# Fitting a minibinder around a tryptophan

A tryptophan sat at the heart of this site, on a strand of a chalcone isomerase domain-containing protein from Endozoicomonas. Beside it lay a tyrosine-bearing loop, and nearby ran a helix with both positive and negative side chains. A series of mutants of a 63-residue minibinder was ranked against this surface. Every structure and every shift in binding described here came from computation, not measurement.

Target sequence: MKKLFVVVFGMALWQSAHALSMKGMEVPEAVKVSDGTVLQLQGAAVRSWYLVVDGYIGALYLENPTSDVSRILSDESYQRMTFTILFSKMSARRIANAFYDAIQINTSEEEQKELEEGIGQFMGMIDGTMKKGDSGTFEYIPGIGARVNIAGEEKGIIPGKKVFNAILKVWIGETPPNKQFKEGVLGLTAKG

Starting binder: MKKLTPEEVKYMKEQFVKDAKTMGVQAALKLFIGKLNKTGLTDDEKGEILVQMVFDYQESEKQ

Here is the predicted structure of the unmutated complex.
């Protein structure tokens, strides 16, 4: 009994030493995708509105770490963006509408035309209600597309890297939530 | 443990919009939070009202 507790305790401490703590929530420094590939935390940040209201924690995970947005967008390896809700609750429809608006201001007219169906599919995957502690996870699967999980429910896959990039630009595009959030998610706020 | 009525929430939202135009959104939100703190609501209840206000305000700016 004691030996088993020590082994389990040691393994738990090992795992927890590989996470950041933000607003009372754990942000892993690495995650595994389904085929065992390890993604490294590129950066994480708290999105606040008007410096007063905490919205969510954003975390970007890359197979190939870089803070260069153009390299992230062109890279065909695994990538994962996660947001974790800090507010009490909000309808997913209002969250999806906010995603749509953010995608539109971060994409060209040509991208919007090309990706209209895929963006519509993405919008339909965000349903129900999201509450404090719920996450949305968007994972690019190489050669396949954007896998979407909302509040622990698998919503499906949207084909293509371009639609994943359009979603990702919400946070790292030319019109991010704010400059400090984008830099945090890209790992540019870390010293050294 | 007093829950605000829909009419009370509507009134507070209308006052927030007016305050945001005169003092800016951040200052108006701080004033709104001060009003919420007098209601006896829990932190979770106040947070829900605040996030609703943020979404309402952002949606109204797109008119």
């Amino acid at each position: 009994m004691k030996k088993l507790f020590v082994v389990v305790f040691g393994m738990a401490l090992w795992q927890s030493a590989h996470a950041l703590s933000m607003k009372g929530m754990e942000v892993p420094e690495a995650v595994k995708v389904s085929d065992g590939t390890v993604l490294q935390l590129q950066g994480a940040a708290v999105r606040s509105w008007y410096l007063v209201v905490d919205g969510y924690i954003g975390a970007l995970y890359l197979e190939n770490p870089t803070s260069d947005v153009s390299r992230i967008l062109s890279d065909e390896s695994y990538q994962r963006m996660t947001f974790t809700i800090l507010f009490s609750k909000m309808s997913a429809r209002r969250i999806a509408n906010a995603f749509y608006d953010a995608i539109q201001i971060n994409t060209s007219e040509e991208e919007q035309k090309e990706l209209e169906e895929g963006i519509g599919q993405f919008m339909g995957m965000i349903d129900g209600t999201m509450k404090k502690g719920d996450s949305g996870t968007f994972e690019y699967i190489p050669g396949i597309g954007a896998r979407v999980n909302i509040a622990g429910e698998e919503k499906g896959i949207i084909p293509g890297k371009k639609v994943f990039n359009a979603i990702l630009k919400v946070w790292i595009g030319e019109t991010p939530p704010n400059k400090q959030f984008k830099e945090g998610v890209l790992g540019l706020t870390a010293k050294g | 443990m007093k829950k605000l009525t829909p009419e009370e929430v509507k009134y507070m939202k209308e006052q927030f919009v007016k305050d945001a135009k005169t003092m800016g959104v951040q200052a108006a939100l701080k004033l709104f939070i001060g009003k919420l703190n007098k209601t006896g609501l829990t932190d979770d209840e106040k947070g829900e009202i605040l996030v609703q206000m943020v979404f309402d305000y952002q949606e109204s700016e797109k008119q």

At the start, the binder's third helix laid V51, V54 and F55 against that tryptophan, target W49, while its second helix met target Y50, L51 and V52. Each mutant was built on and compared with the template, meaning the best design so far.

## The third helix and the loop before it

Variant V54M showed a large predicted loss in affinity. Binder V54 had rested against target W49 and V53, and with methionine there, no reliable complex emerged. The longer side chain may have needed more room than this spot offered.

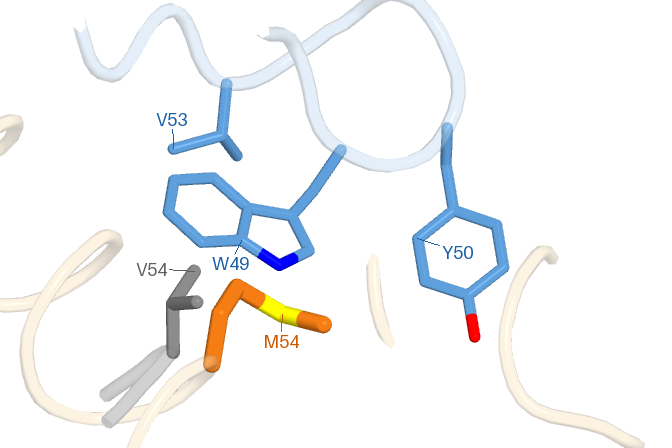
V54M beside target W49, Y50 and V53, with the old side chain in gray, the new one in orange and target residues in blue. Only one of the repeated predictions is pictured each time, with dashes for its possible hydrogen bonds; the text follows the consensus of the predictions, so the two can differ.

With E48L and V54L introduced, predicted affinity fell, and the binder could not be placed with confidence. Binder E48 had made a backbone hydrogen bond with target S88 and a salt bridge with target K89. Leucine could not supply that charge, and at position 54 it added bulk, so either replacement could have been responsible.

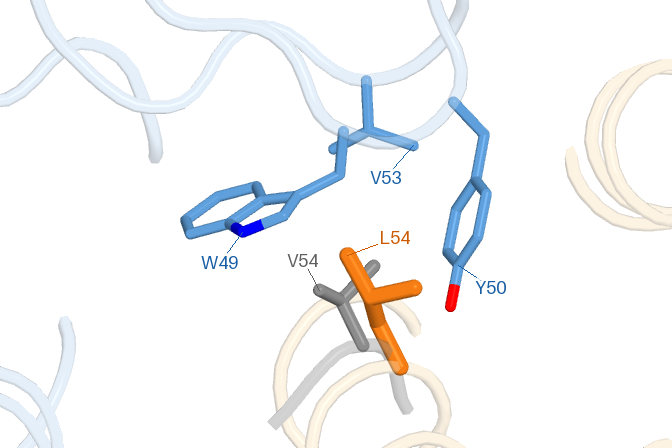
V54L with target W49, Y50 and V53.

For the F55Q and E59Y mutant, modelled affinity dropped below the template's. Binder F55 had nestled among target W49, M90, R94 and I95, while binder E59 paired with that arginine. The new binding mode was uncertain, but giving up both an aromatic ring and a complementary charge was a plausible cost.

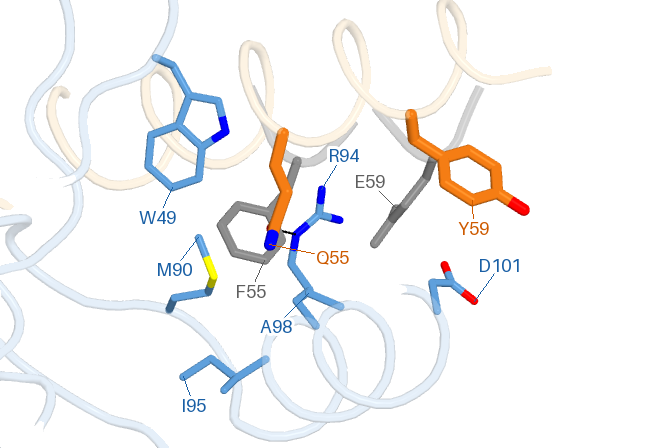
F55Q and E59Y among target W49, M90, R94, I95, A98 and D101.

Variant L41N brought a predicted gain in affinity and became the template. Neither side chain at this binder loop position kept steady contact with the target. Elsewhere, binder Q26 traded its contact with target L51 for a hydrogen bond to the Y50 backbone, binder L29 reached target V53, and binder D44 formed a salt bridge with target K132, while some other contacts lapsed. Asparagine often suits turns, so the benefit may have come indirectly through the loop's shape.

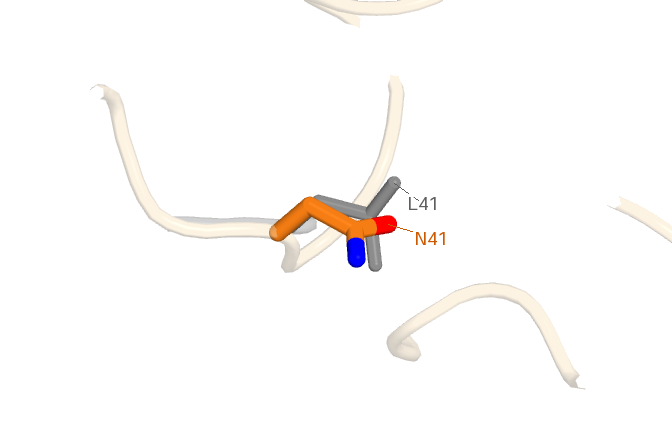
L41N in the binder's loop, with no target residue near enough to show.

## The second helix and the tyrosine loop

With Y11E and V25P introduced, computed affinity fell. Proline kept the contact that binder V25 had made with target Y50, and position 11, in the binder's first helix, had no lasting target contact before or after. The hydrogen bond from binder Q26 and the salt bridge from binder D44 disappeared, but neither replacement could be singled out.

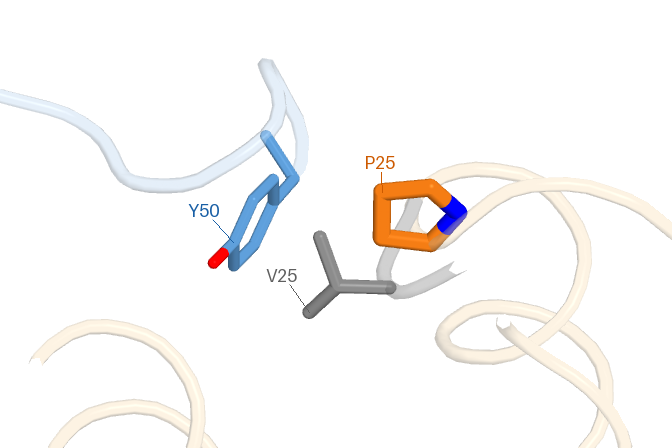
V25P next to target Y50.

For the V25F and I33F mutant, predicted affinity dropped sharply. Binder F25 still met target Y50, and binder F33 pressed on target V52, which isoleucine had only grazed. However, binder Q26 and L29 lost their interactions with target Y50, suggesting that the added rings displaced their neighbours.

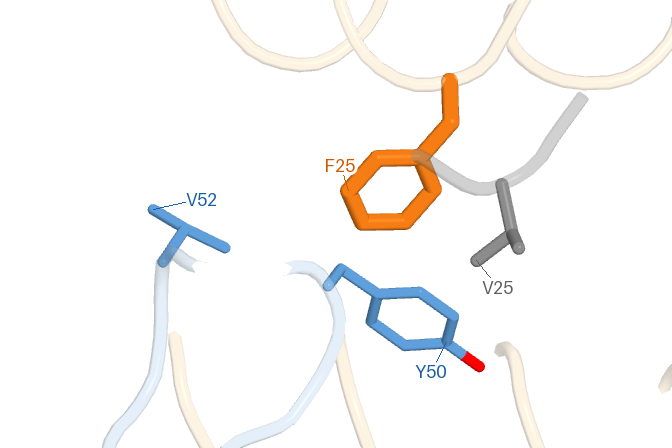
V25F with target Y50 and V52.

The variant carrying V25L and Q58A showed a large loss in modelled affinity. Binder L25 left target Y50 and merely brushed W49, while alanine removed the hydrogen bond from Q58, on the binder's third helix, to the same tyrosine. Loosening the hold on that ring from both helices probably contributed.

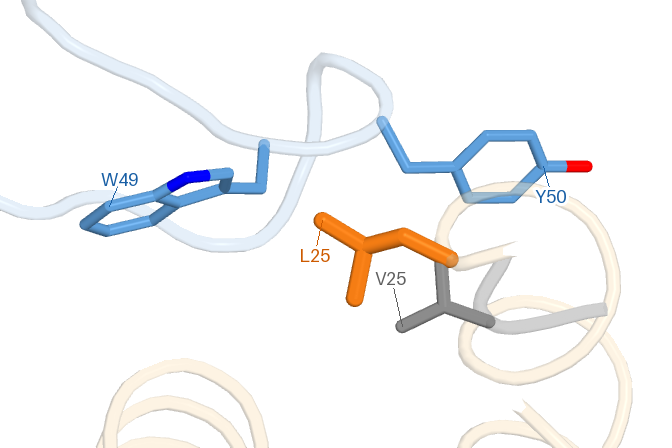
V25L with target W49 and Y50.

## Around the rim

With D56W and K62R introduced, expected affinity fell steeply. Binder D56 had formed a salt bridge with target R94, and K62, in the binder's tail, another with target D101. Neither newcomer found a steady partner, even though arginine preserved the positive charge.

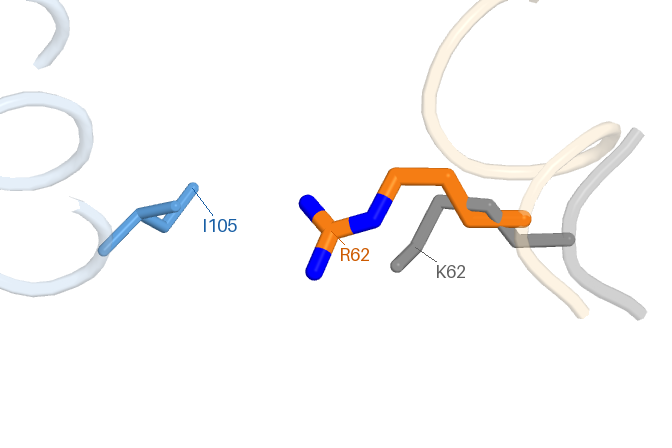
K62R near target I105, with the old binder laid onto the new pose.

For the V25P and Q26R mutant, predicted affinity declined. Proline again lay against target Y50. Binder Q26 had hydrogen-bonded to that tyrosine's backbone and touched target V52, whereas arginine leaned on target L51 instead. These contacts alone did not settle the cause.

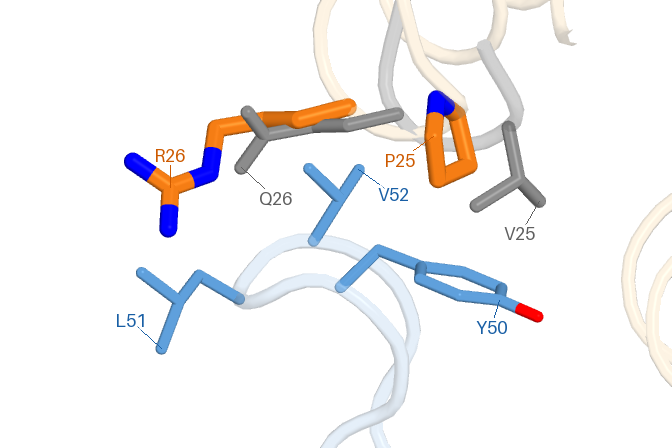
Q26R and V25P along target Y50, L51 and V52.

The variant combining E48Y and D56K gave a large predicted loss in affinity. Binder Y48 stayed against target K89 but lacked glutamate's hydrogen bond to target S88. Lysine at binder position 56 ended the salt bridge with target R94. Removing acids that faced basic target residues likely spoiled the charge match.

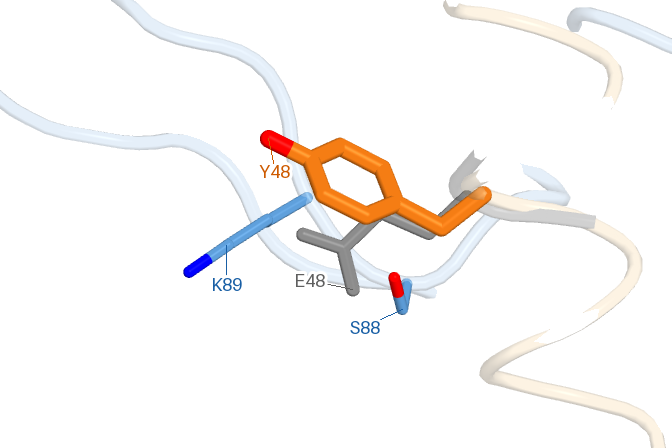
E48Y beside target S88 and K89.

## Facing the target's helix

With F55L introduced alone, computed affinity fell. Leucine retained the ring's contacts with target W49, M90 and R94 but no longer reached I95, and the binder's second helix lost some of its hold on the tyrosine loop. Being hydrophobic was apparently not enough here without phenylalanine's reach.

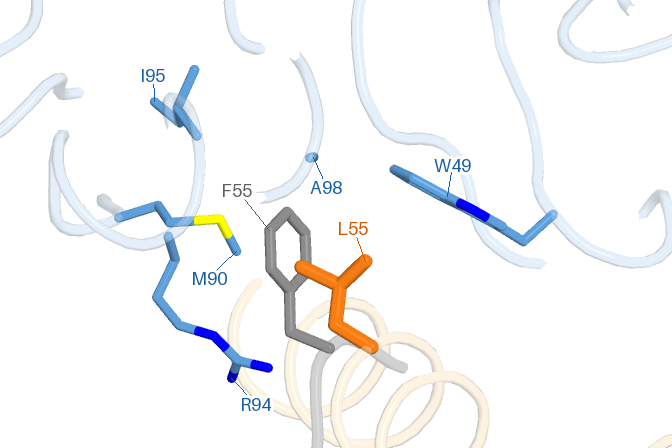
F55L among target W49, M90, R94, I95 and A98.

For the E59R mutant, predicted affinity sank far below the template's. Binder E59 had paired with target R94, and reversing its charge left no dependable model of the complex. The likely explanation was that an attraction had been exchanged for a poor charge match.

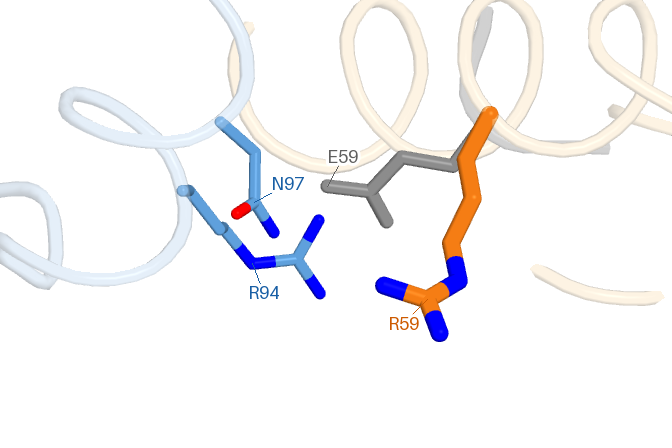
E59R with target R94 and N97.

## The hydrophobic patch and its surroundings

Variant T22K showed essentially no change in predicted affinity, and the template kept its threonine. This position in the binder's first helix had no regular target partner in either form. Binder Q26 and K30 slipped off target V52, and binder Y57 off target Y50, at little apparent cost.

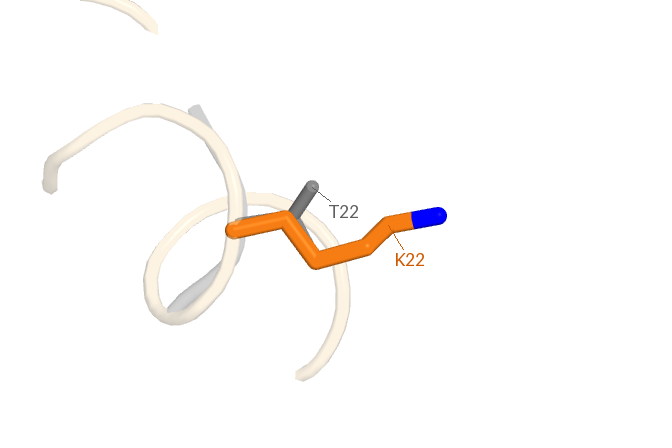
T22K on the binder, with no target residue close enough to draw.

With L50M and V51F introduced, modelled affinity fell heavily. In the template, binder L50 touched target V53, and binder V51 sat against target W49 and F87. The mutant had no trustworthy placement, perhaps because the larger side chains held the helix away from the target's strands.

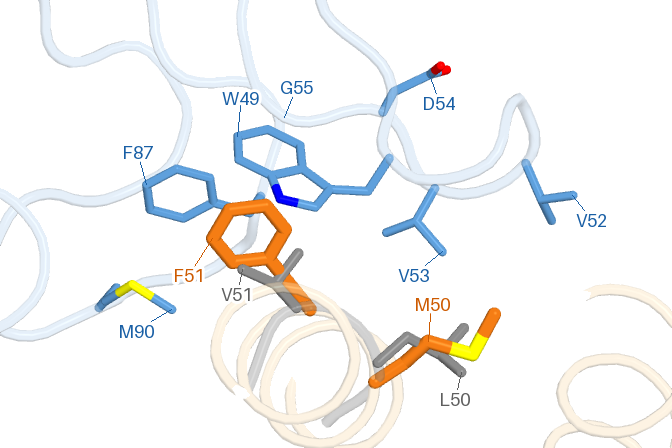
V51F and L50M with target W49, V52, V53, F87 and M90.

For the V25P and F32Y mutant, predicted affinity rose, and both replacements joined L41N in the template. Binder P25 maintained the contact with target Y50, while binder position 32 stayed out of steady contact. Binder Q26 moved to target L51 and lost its hydrogen bond, much as it had when V25P came with Y11E, so the contacts did not explain the gain. Proline can suit the start of a helix, but it had also appeared in two losing mutants, and F32Y was never tested alone.

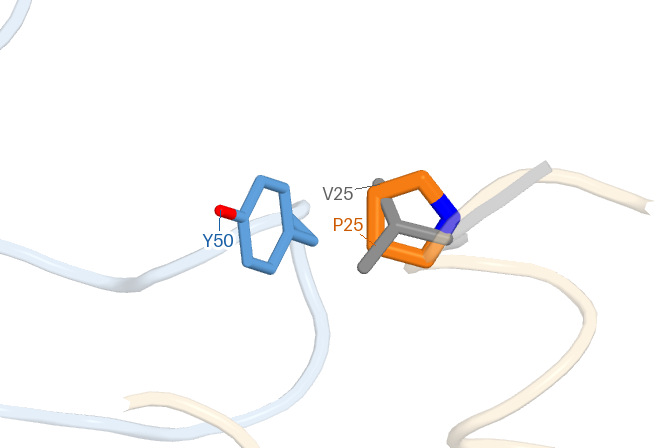
V25P against target Y50.

The variant with V51M and V54Y showed a large loss in expected affinity. In the new template, binder V51 met target F87 and M90, and binder V54 met target W49 and V53. Enlarging both left the binding mode unresolved, again consistent with limited room beneath this helix.

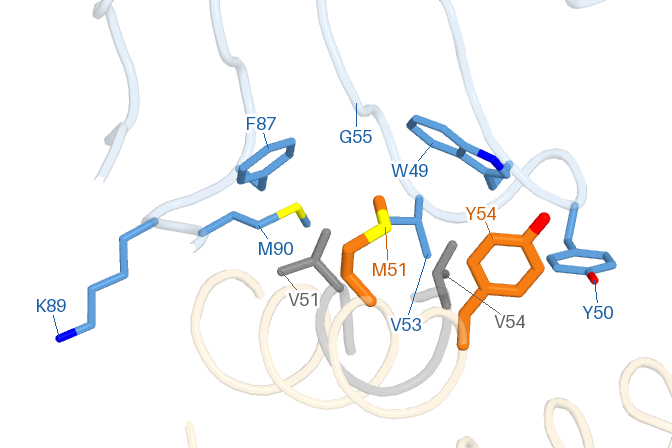
V51M and V54Y with target residues including W49, V53, F87 and M90.

## The ends of the third helix

With D44Q and E59R introduced, predicted affinity fell sharply. Glutamine preserved the backbone hydrogen bond between binder position 44 and target S88. Binder R59 gave up target R94, instead touching target N97 and forming a salt bridge with D101, while binder K13 ended up near the like charge of target R94. Given the earlier result for E59R alone, that replacement was the likelier cause, despite its new partners.

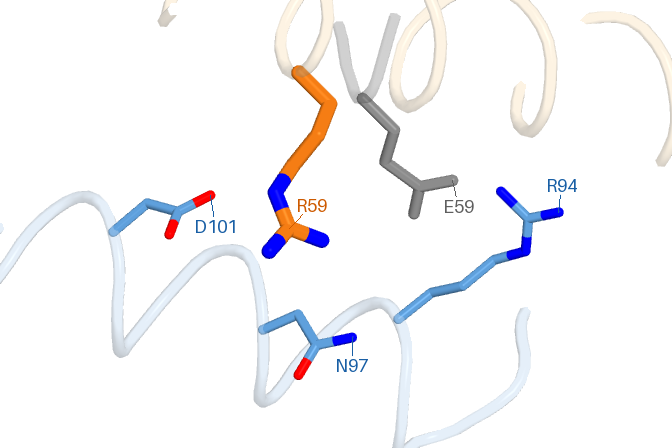
E59R with target R94, N97 and D101.

## What this surface asked of a binder

The best design carried L41N, V25P and F32Y. It ranked far above the start in predicted binding, and its interface was modelled with confidence.

Final binder: MKKLTPEEVKYMKEQFVKDAKTMGPQAALKLYIGKLNKTGNTDDEKGEILVQMVFDYQESEKQ

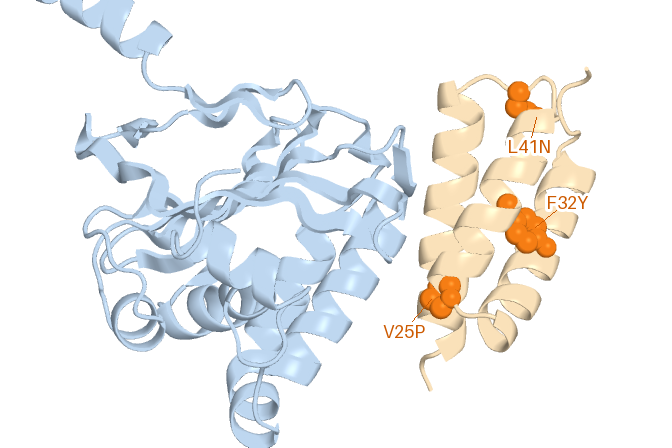
The final complex, with the target in pale blue, the binder in pale orange and side chains that differ from the start as orange spheres.

The predictions favored a closely fitted hydrophobic centre: compact valines at binder positions 51 and 54, covering target W49, V53, F87 and M90, and a phenylalanine at 55 spanning target W49 to I95. Around it they favored complementary charges, with binder D56 and E59 facing target R94, binder E48 facing target K89, and binder K62 facing target D101. Of those charged positions, only 59 was tested alone.

At target Y50, the better-ranked designs had valine or proline at binder position 25, supported by binder Q26, L29 and Q58. Positions outside the interface also appeared to matter, with asparagine preferred at binder position 41 and tyrosine at 32 favored in combination with P25. The changes to avoid, on these predictions, were extra bulk at binder position 54, a smaller side chain at 55 and positive charge opposite target R94. Larger residues at binder positions 25 and 51 also looked unfavorable, though they were tried only alongside other replacements.